Antibody edits against a Streptomycetaceae DUF6879 domain-containing protein

The target is a DUF6879 domain-containing protein from Streptomycetaceae: MSDPLPAAGGTYLDQEAYIADFERRFWNLGSEGFWKLERMQSYDEGDFPSWQALRRGDWEESLRLIEELRTEYEEYYGKISAAGFALHRVRVVERPIAPYIQWELHLLRTKYEYGERVSVLDATEIVGDETGGPLPELCVLGTEAVYVLDYTPAGAPNGAVRHTDPAMVTRARALIRRLHSAGEPLESYFRREVAELPPPRGV

The starting antibody Fv, with heavy (HC) and light (LC) chains each numbered sequentially: VH: QITLKESGPTLVKPTQTLTLTCTVSGFSLLVYQMNWIRQPPGKALEWLGVIFMSGTKAYNAAFMSRLTITKDNSKNQVVLTMNNMDPVDTATYYCARLPRGRGIDNEAYWGQGTLVTVSS VL: DIQMTQSPSSLSASVGDRVTITCKASQDVEEYLAWYQQKPGKAPKLLIYDASTRATGVPDRFSGSGYGTDFTFTISSLQPEDIATYFCQQDLASRKTFGQGTKLEIK

Co-folded model of the target and the binder:
């Protein structure tokens, strides 16, 4: 299948412009909320302390640093709830589970506990959607925008192509909603597939 | 009540590094971006940079080689570091929460400012 | 980067006069343009954002208009307390730039 969100009709934003545009819209989303599709199996998280600890091989410290985020997440997700919208995330997982994904699932479990609606989807369940190549990295803001996120070969954020056409935004949200419904709630997936894994080894 | 307050040295020698701390209260750095802006005596305001709610940074191109902005959400602090100070960097330095547009951030909040003098 | 040019650099007017200040951007900034009032020794005070929207508590005599590269700030009936320097500021994307300012005095 062809890419459901071709670049035609979109506006390229470098990373700084993307972040500014995103923050201009995020706190004003309304009932359609936020929808994110994560397809890549690794991102460069920059100076994020828990990810840096993972990179050093210090799994216990990495997990401890995730726990330290709970106070911030209580405040952040509390403000989202008060603003009246919800965050939805689809995390596509390939097997065997990569070290980055094992780490990220611990982080996402914490976000899930504070109200982010995280659904995990095995990559084998989207083969039909990926006949034309991997699904894109997507972020949908309510009814206003969809971003096709760009990353460097090393996985660092590298801007986005923004679409504001209502039909494109609706189509992208519908795709993520369908995948979200088809996936497994994070807590259930975590207990079954992640909780008993040994510390991740190497990259 | 929303407040912002800049703190740090008021006198710096040429070539030294300036470090200023903005301490905020009444709002969350997880929700709002923070800007650093300076004003040389009798001159226009110069935007230095921003740290976004995500922790991503953007800097004025004229200063980016010697400028770092960081934050500590738990301490409600945003820190400006500017290397290799020169007498032309003498200015009042402000931290500010500026409007993002689209109705949610329709107010601006500035610290009182701190005058930093760069001289030998 | 985007240059912001204000006109005039200074202005004298009488109480009750209509005052107009212009701001030109070197690039299209859409509606993302703000106007500030700054009194000596004080931090700037936001008057107008998104080109034409008054900030909370700002009197009706202050207004702004424009889109793209050409912007206008107006005080419909000048008051004694309006003595200040006025700055425009573009807010397109993450990078902000300010105009050089317009110093307003009362005759």
């Amino acid at each position: 299948m062809s890419d459901p969100l071709p670049a035609a009709g979109g506006t390229y934003l470098d990373q700084e412009a993307y972040i500014a545009d995103f923050e201009r819209r995020f706190w004003n989303l309304g009932s359609e909320g936020f929808w994110k599709l994560e397809r890549m199996q690794s991102y460069d998280e920059g100076d994020f302390p828990s990810w840096q600890a993972l990179r050093r091989g210090d799994w216990e410290e990495s997990l401890r640093l995730i726990e330290e985020l709970r106070t911030e997440y209580e405040e952040y997700y509390g403000k989202i709830s008060a603003a009246g919208f919800a965050l939805h995330r689809v995390r596509v997982v390939e097997r065997p589970i990569a070290p980055y994904i094992q780490w990220e699932l611990h982080l996402l479990r914490t976000k899930y506990e504070y109200g982010e609606r995280v659904s995990v989807l095995d990559a084998t369940e989207i083969v039909g959607d990926e006949t034309g190549g991997p699904l894109p990295e997507l972020c949908v803001l309510g009814t206003e925008a969809v971003y096709v996120l760009d990353y460097t070969p090393a996985g660092a954020p590298n801007g986005a192509v923004r679409h504001t056409d209502p039909a494109m935004v609706t189509r992208a949200r519908a795709l993520i909603r369908r995948l979200h419904s088809a996936g497994e709630p994070l807590e259930s997936y975590f207990r079954r597939e992640v909780a008993e894994l040994p510390p991740p080894r190497g990259v | 009540q929303i407040t912002l307050k800049e703190s740090g040295p008021t006198l710096v020698k040429p070539t030294q590094t300036l470090t200023l701390t903005c301490t905020v209260s009444g709002f969350s750095l997880l929700v709002y971006q923070m800007n650093w802006i300076r004003q040389p005596p009798g001159k226009a305001l110069e935007w230095l940079g921003v740290i976004f709610m995500s922790g991503t940074k953007a800097y004025n191109a004229a200063f980016m080689s010697r400028l770092t902005i960081t934050k500590d959400n738990s301490k409600n602090q945003v820190v400006l570091t500017m290397n290799n100070m020169d007498p032309v960097d003498t200015a009042t330095y402000y931290c500010a929460r500026l409007p993002r547009g689209r109705g949610i951030d329709n107010e601006a909040y500035w610290g009182q400012g701190t005058l930093v003098t760069v001289s030998s | 980067d985007i240059q912001m040019t204000q006109s005039p650099s200074s202005l004298s007017a009488s109480v009750g006069d209509r005052v107009t200040i212009t701001c030109k951007a070197s690039q299209d900034v859409e509606e993302y343009l703000a106007w500030y009032q700054q009194k000596p020794g004080k931090a700037p005070k936001l008057l107008i954002y998104d080109a034409s929207t008054r900030a909370t508590g700002v009197p009706d005599r202050f207004s702004g208009s424009g889109y793209g590269t050409d912007f206008t700030f107006t005080i419909s009936s000048l008051q004694p307390e309006d003595i200040a320097t006025y700055f425009c500021q573009q807010d397109l994307a993450s990078r902000k730039t300010f105009g050089q300012g317009t110093k307003l005095e009362i005759k």

All structures and outcomes here are computed from a model and have not been checked by experiment.

Problem: With the starting design as the reference, what comes of L to N at HC position 30 together with D to Q at LC position 91?

Solution: Predicted affinity falls sharply, and the reference stays. HC L30 rests against target E72, E75 and Y76, while LC D91 makes a backbone hydrogen bond to target R24. The variant cannot be placed reliably on the target, so its contacts are unknown. Asparagine may cover that helix less well than leucine, but either edit could be responsible.

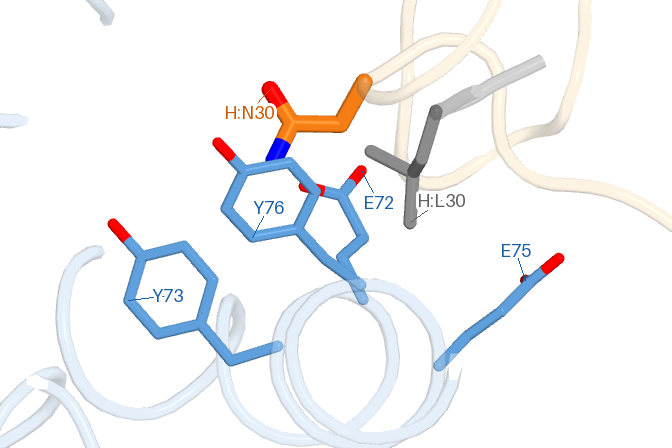
L to N at HC position 30, with the old side chain gray, the new one orange, and target E72, Y73, E75 and Y76 blue. In every panel, a dashed line is a polar contact in that particular model; the text follows the consensus of the predictions, so the two can differ.

Problem: What does R to G at HC position 102 do?

Solution: It is predicted to be helpful, and the variant becomes the reference. HC R102, in CDR-H3, lies against target R24 with its positive charge close to target R25. Glycine only grazes target R24 and N28, and LC S94 loses a hydrogen bond to target E16. Removing a bulky cation from beside two arginines probably outweighs the lost contacts.

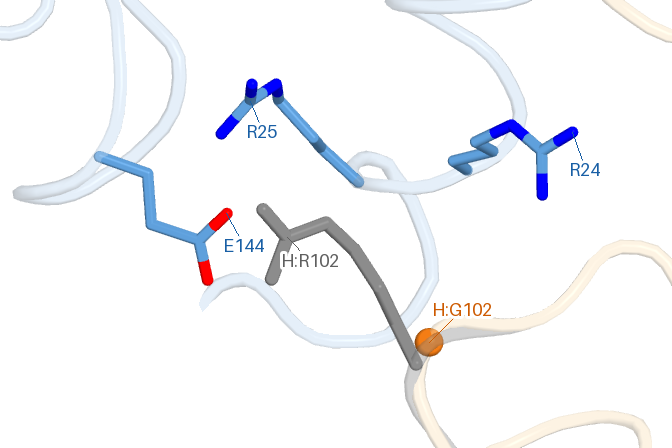
R to G at HC position 102, with target R24, R25 and E144.

Problem: How does the design fare with S to N at HC position 28 and A to I at LC position 93?

Solution: The predicted effect is strongly negative, so neither edit is kept. HC S28 hydrogen-bonds to target E75, and LC A93 sits just within reach of target A20 and R24. Both replacements are larger and might crowd the interface, but the model gives no dependable arrangement in which to check.

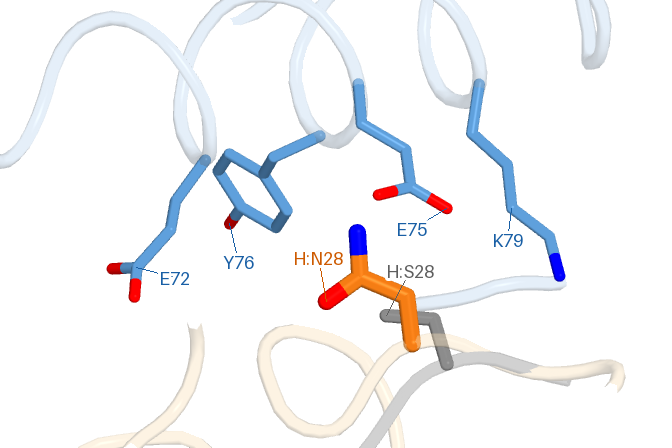
S to N at HC position 28, with target E72, E75, Y76 and K79.

Problem: What follows from Q to H at HC position 33 plus G to E at HC position 102?

Solution: This step is expected to hurt badly and is dropped. HC Q33 hydrogen-bonds to target E23, a bond that the more rigid histidine may fail to reproduce. Glutamate at HC 102, where glycine skims target R24 and N28, looks like a good charge match. However, the variant's position on the target is uncertain, and the two effects cannot be separated.

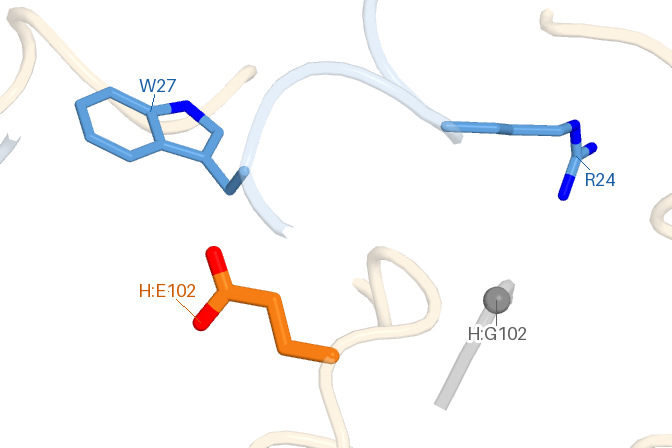
G to E at HC position 102, laid onto the earlier design's pose, with target R24 and W27.

Problem: What about F to L at HC position 52 with I to Q at HC position 104?

Solution: The variant is inferior by the score, and the reference holds. HC F52 spans target I19, A20 and E23, whereas leucine reaches only I19. HC 104 gives up packing on target W27 for contact with N28 and hydrogen bonds to the backbone of R24 and R25. HC K57 also gains a salt bridge to target D47, and LC S94 a bond to the backbone of target E16. The new polar contacts apparently do not repay the lost hydrophobic packing.

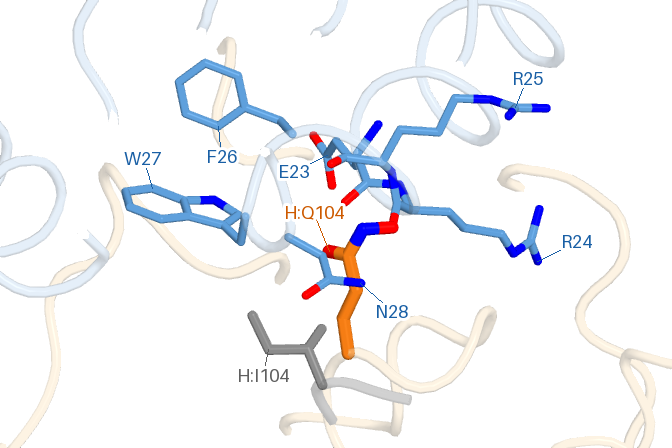
I to Q at HC position 104, with target residues E23 through N28.

Problem: How does L to W at HC position 30 compare with the reference?

Solution: It is predicted to be harmful and is set aside. In this reference HC L30 touches only target E72. Tryptophan covers target E72, E75, Y76 and K79 and hydrogen-bonds to E75, but neighboring HC V31 loses its contact with K79. The large ring may gain its reach at the expense of the loop's overall fit.

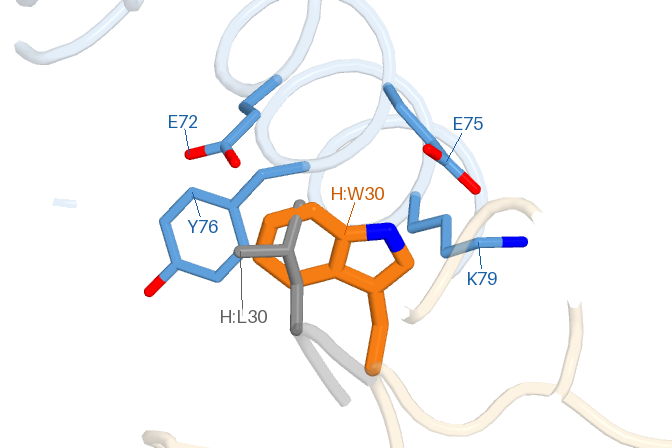
L to W at HC position 30, with target E72, E75, Y76 and K79.

Problem: What happens with L to H at HC position 30 and S to A at LC position 94?

Solution: Predicted affinity rises, and both edits enter the reference. Where leucine only touches target E72, histidine hydrogen-bonds to it and also meets Y76. LC 94 moves from brushing target A20 and R24 to resting on E16. Nearby, HC S28, V31 and Y32 gain contacts with target E75, Y76 and K79, respectively, although HC M53 leaves target F22 and HC R100 loses its salt bridge to target E23. A better-seated CDR-H1 is plausible, but neither edit is tested alone.

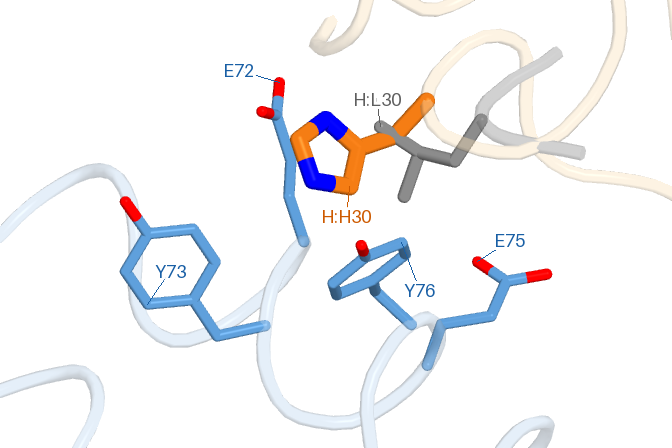
L to H at HC position 30, with target E72, Y73, E75 and Y76.

Problem: What is the effect of H to V at HC position 30 alongside D to Y at LC position 91?

Solution: The pair is superior by the score and is carried forward. Valine lacks histidine's hydrogen bond but fits against target E72, E75 and Y76, while the contacts just gained by HC S28, V31 and Y32 disappear. LC D91 has no lasting target contact in this reference, whereas LC Y91 and its neighbor L92 both make backbone hydrogen bonds to target R24. Tyrosine may therefore act by positioning CDR-L3, though valine could contribute too.

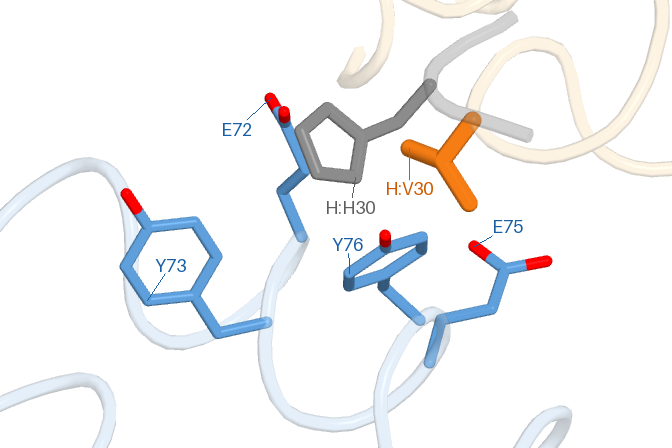
H to V at HC position 30, with target E72, Y73, E75 and Y76.

Problem: Where does F to R at HC position 52 lead?

Solution: Predicted affinity falls steeply, so phenylalanine stays. Its ring lies across target I19, A20 and E23, and no trustworthy complex emerges with arginine. Although target E16 and E23 offer negative charge nearby, the small hydrophobic patch between them probably suits a flat, nonpolar ring much better.

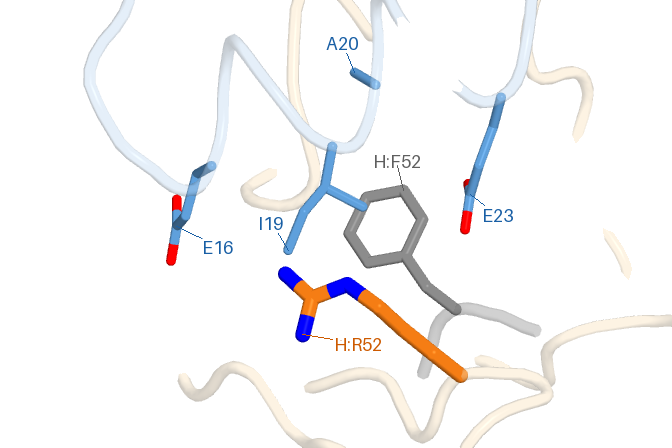
F to R at HC position 52, with target E16, I19, A20 and E23.

Problem: How do L to V at HC position 29 and T to F at HC position 56 play out?

Solution: Together they are expected to help, giving a new reference. HC 29 has no consistent target contact either way. HC T56 touches only target I19, while phenylalanine extends over Q15, E16 and I19. Other contacts shift: HC V31 and Y32 regain target Y76 and K79, while HC S28 and S54 lose hydrogen bonds to target E75 and E23. The ring's wider coverage is a likely contributor, though HC V29 could matter indirectly.

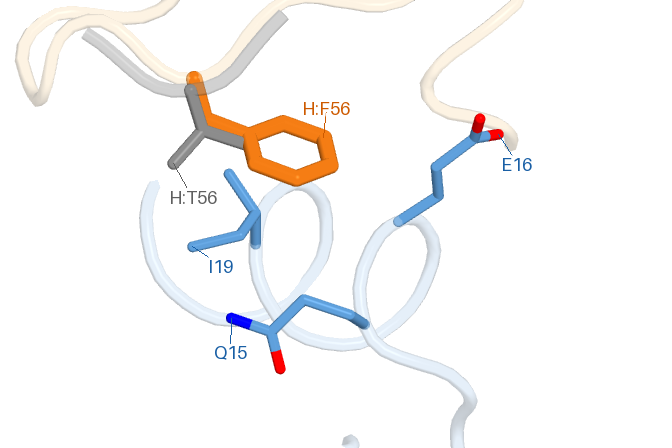
T to F at HC position 56, with target Q15, E16 and I19.

Problem: What if F to L at HC position 52 is paired with G to Q at HC position 102?

Solution: The predicted effect is negative, and the reference is unchanged. Leucine keeps target I19 and E23 but loses A20. HC Q102 retains the backbone hydrogen bond that glycine now makes to target N28 and adds contact with R24. Both steps containing HC L52 lose ground, which suggests that the ring matters, although each includes a second edit.

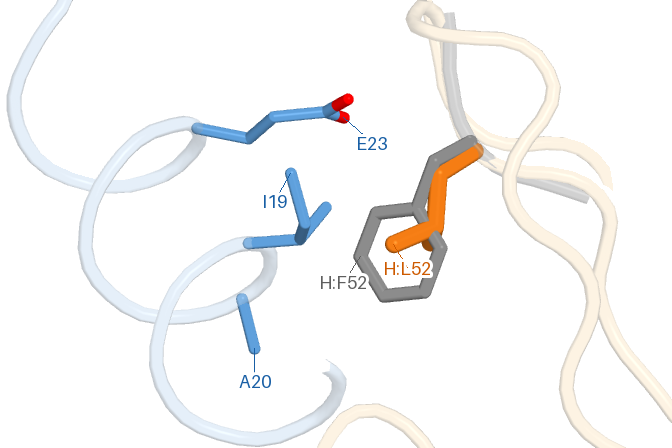
F to L at HC position 52, with target I19, A20 and E23.

Problem: What do V to Q at HC position 31 and G to N at HC position 103 bring?

Solution: They are predicted to be very harmful and are discarded. HC V31 nestles among target W27, Y76 and K79, but glutamine keeps only Y76. HC N103 hydrogen-bonds to target N28, which glycine hardly reaches. Meanwhile HC S28 and V30 lose packing on target E75, HC N73 loses it on target E72, and HC R100 comes near the like charge of target K79. A longer, polar residue at HC 31 may unseat this side of the interface.

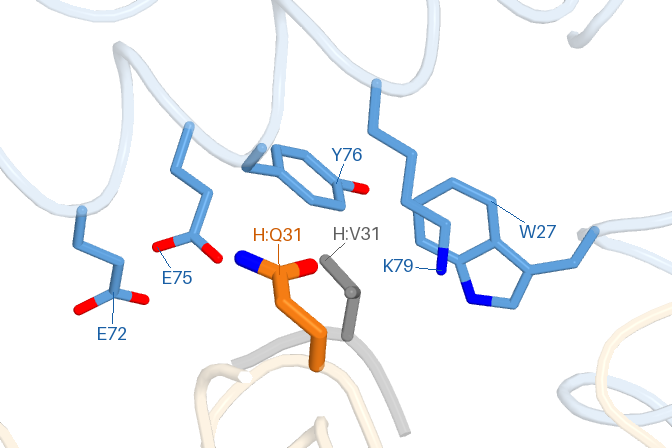
V to Q at HC position 31, with target W27, E72, E75, Y76 and K79.

Problem: How does the design respond to S to Y at HC position 28 and S to R at HC position 54?

Solution: This step is expected to hurt, so both serines remain. Tyrosine touches target E75, as serine already does. HC 54 trades a faint contact with target E23 for packing on F22. HC V30 loses target E75, and HC R100 loses its backbone hydrogen bond to target R24, so the added bulk may disturb other contacts.

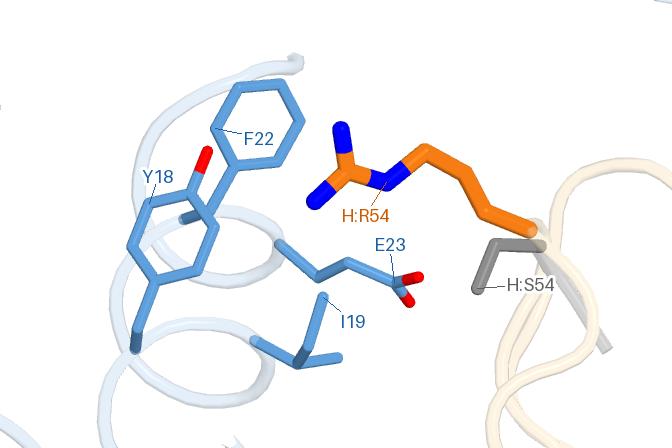
S to R at HC position 54, with target Y18, I19, F22 and E23.

Problem: What results from F to Y at HC position 56 with K to S at LC position 96?

Solution: The pair is predicted to be harmless but offers no clear gain, and the reference stands. Tyrosine keeps the packing on target E16 and I19, loses Q15 and adds a hydrogen bond to E16. LC 96 makes no stable target contact in either form. Either aromatic ring seems to serve at HC 56.

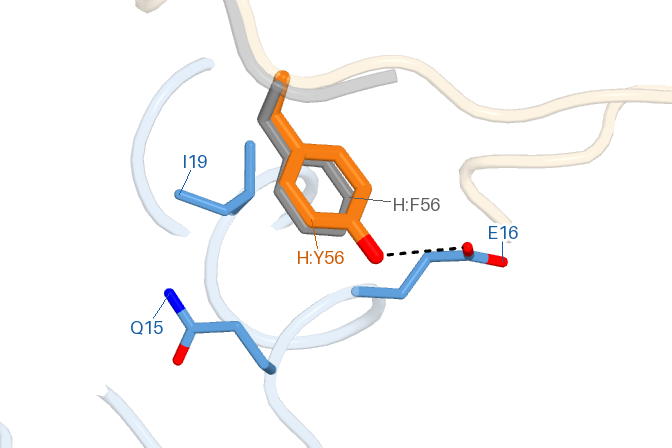
F to Y at HC position 56, with target Q15, E16 and I19.

Problem: What comes of V to T at HC position 31 and I to V at HC position 104?

Solution: Predicted affinity stays about level, and the reference is retained. Like valine, HC T31 meets target W27, Y76 and K79, and HC V104 preserves isoleucine's contacts with target W27 and N28. All these side chains branch close to the backbone, so the similar shapes probably preserve the fit.

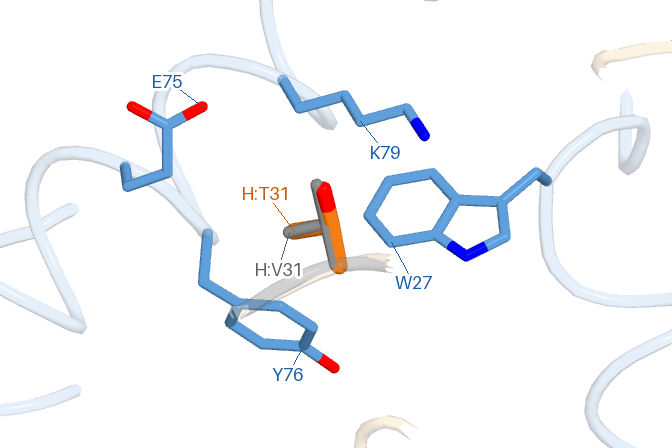
V to T at HC position 31, with target W27, E75, Y76 and K79.

The best design overall carries HC V29, V30, F56 and G102 with LC Y91 and A94. It is far superior to the start by the score, and its interface is modelled with confidence.

Its sequence: VH: QITLKESGPTLVKPTQTLTLTCTVSGFSVVVYQMNWIRQPPGKALEWLGVIFMSGFKAYNAAFMSRLTITKDNSKNQVVLTMNNMDPVDTATYYCARLPRGGGIDNEAYWGQGTLVTVSS VL: DIQMTQSPSSLSASVGDRVTITCKASQDVEEYLAWYQQKPGKAPKLLIYDASTRATGVPDRFSGSGYGTDFTFTISSLQPEDIATYFCQQYLAARKTFGQGTKLEIK

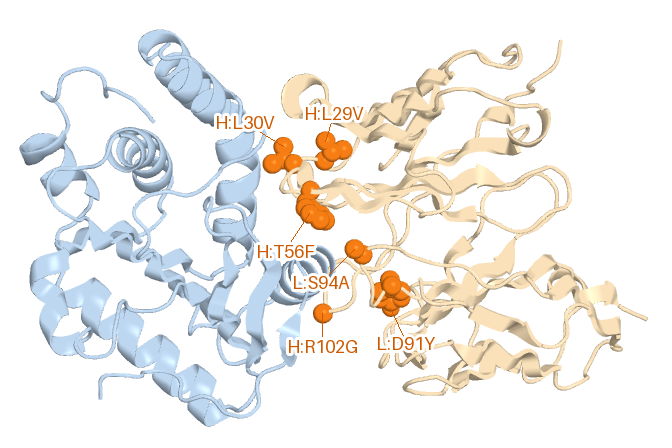
The whole final complex, with the target pale blue, the binder pale orange and side chains that differ from the start as orange spheres.

Along the target helix running from Q15 to F26, the predictions favor aromatic rings: phenylalanine at HC 52 and phenylalanine or tyrosine at HC 56. Polar contacts surround them in the best design. HC Q33, M53 and R100 hydrogen-bond to target E23, LC R95 pairs with target E16, and LC Y91 and L92 make backbone bonds to target R24.

Around target W27 and the helix bearing E72 to K79, the predictions favor compact side chains: serine at HC 28, valine at HC 30, valine or threonine at HC 31, and isoleucine or valine at HC 104. HC Y32 and D105 supply polar partners for target K79, and glycine is preferred at HC 102, near the target's arginines.

Single edits argue against arginine at HC 52 or 102 and tryptophan at HC 30. Paired edits suggest, less firmly, avoiding glutamine at HC 31, histidine at HC 33 and extra bulk at HC 28 or 54. On this target, added contacts often fail to raise predicted affinity when they come at the cost of existing packing.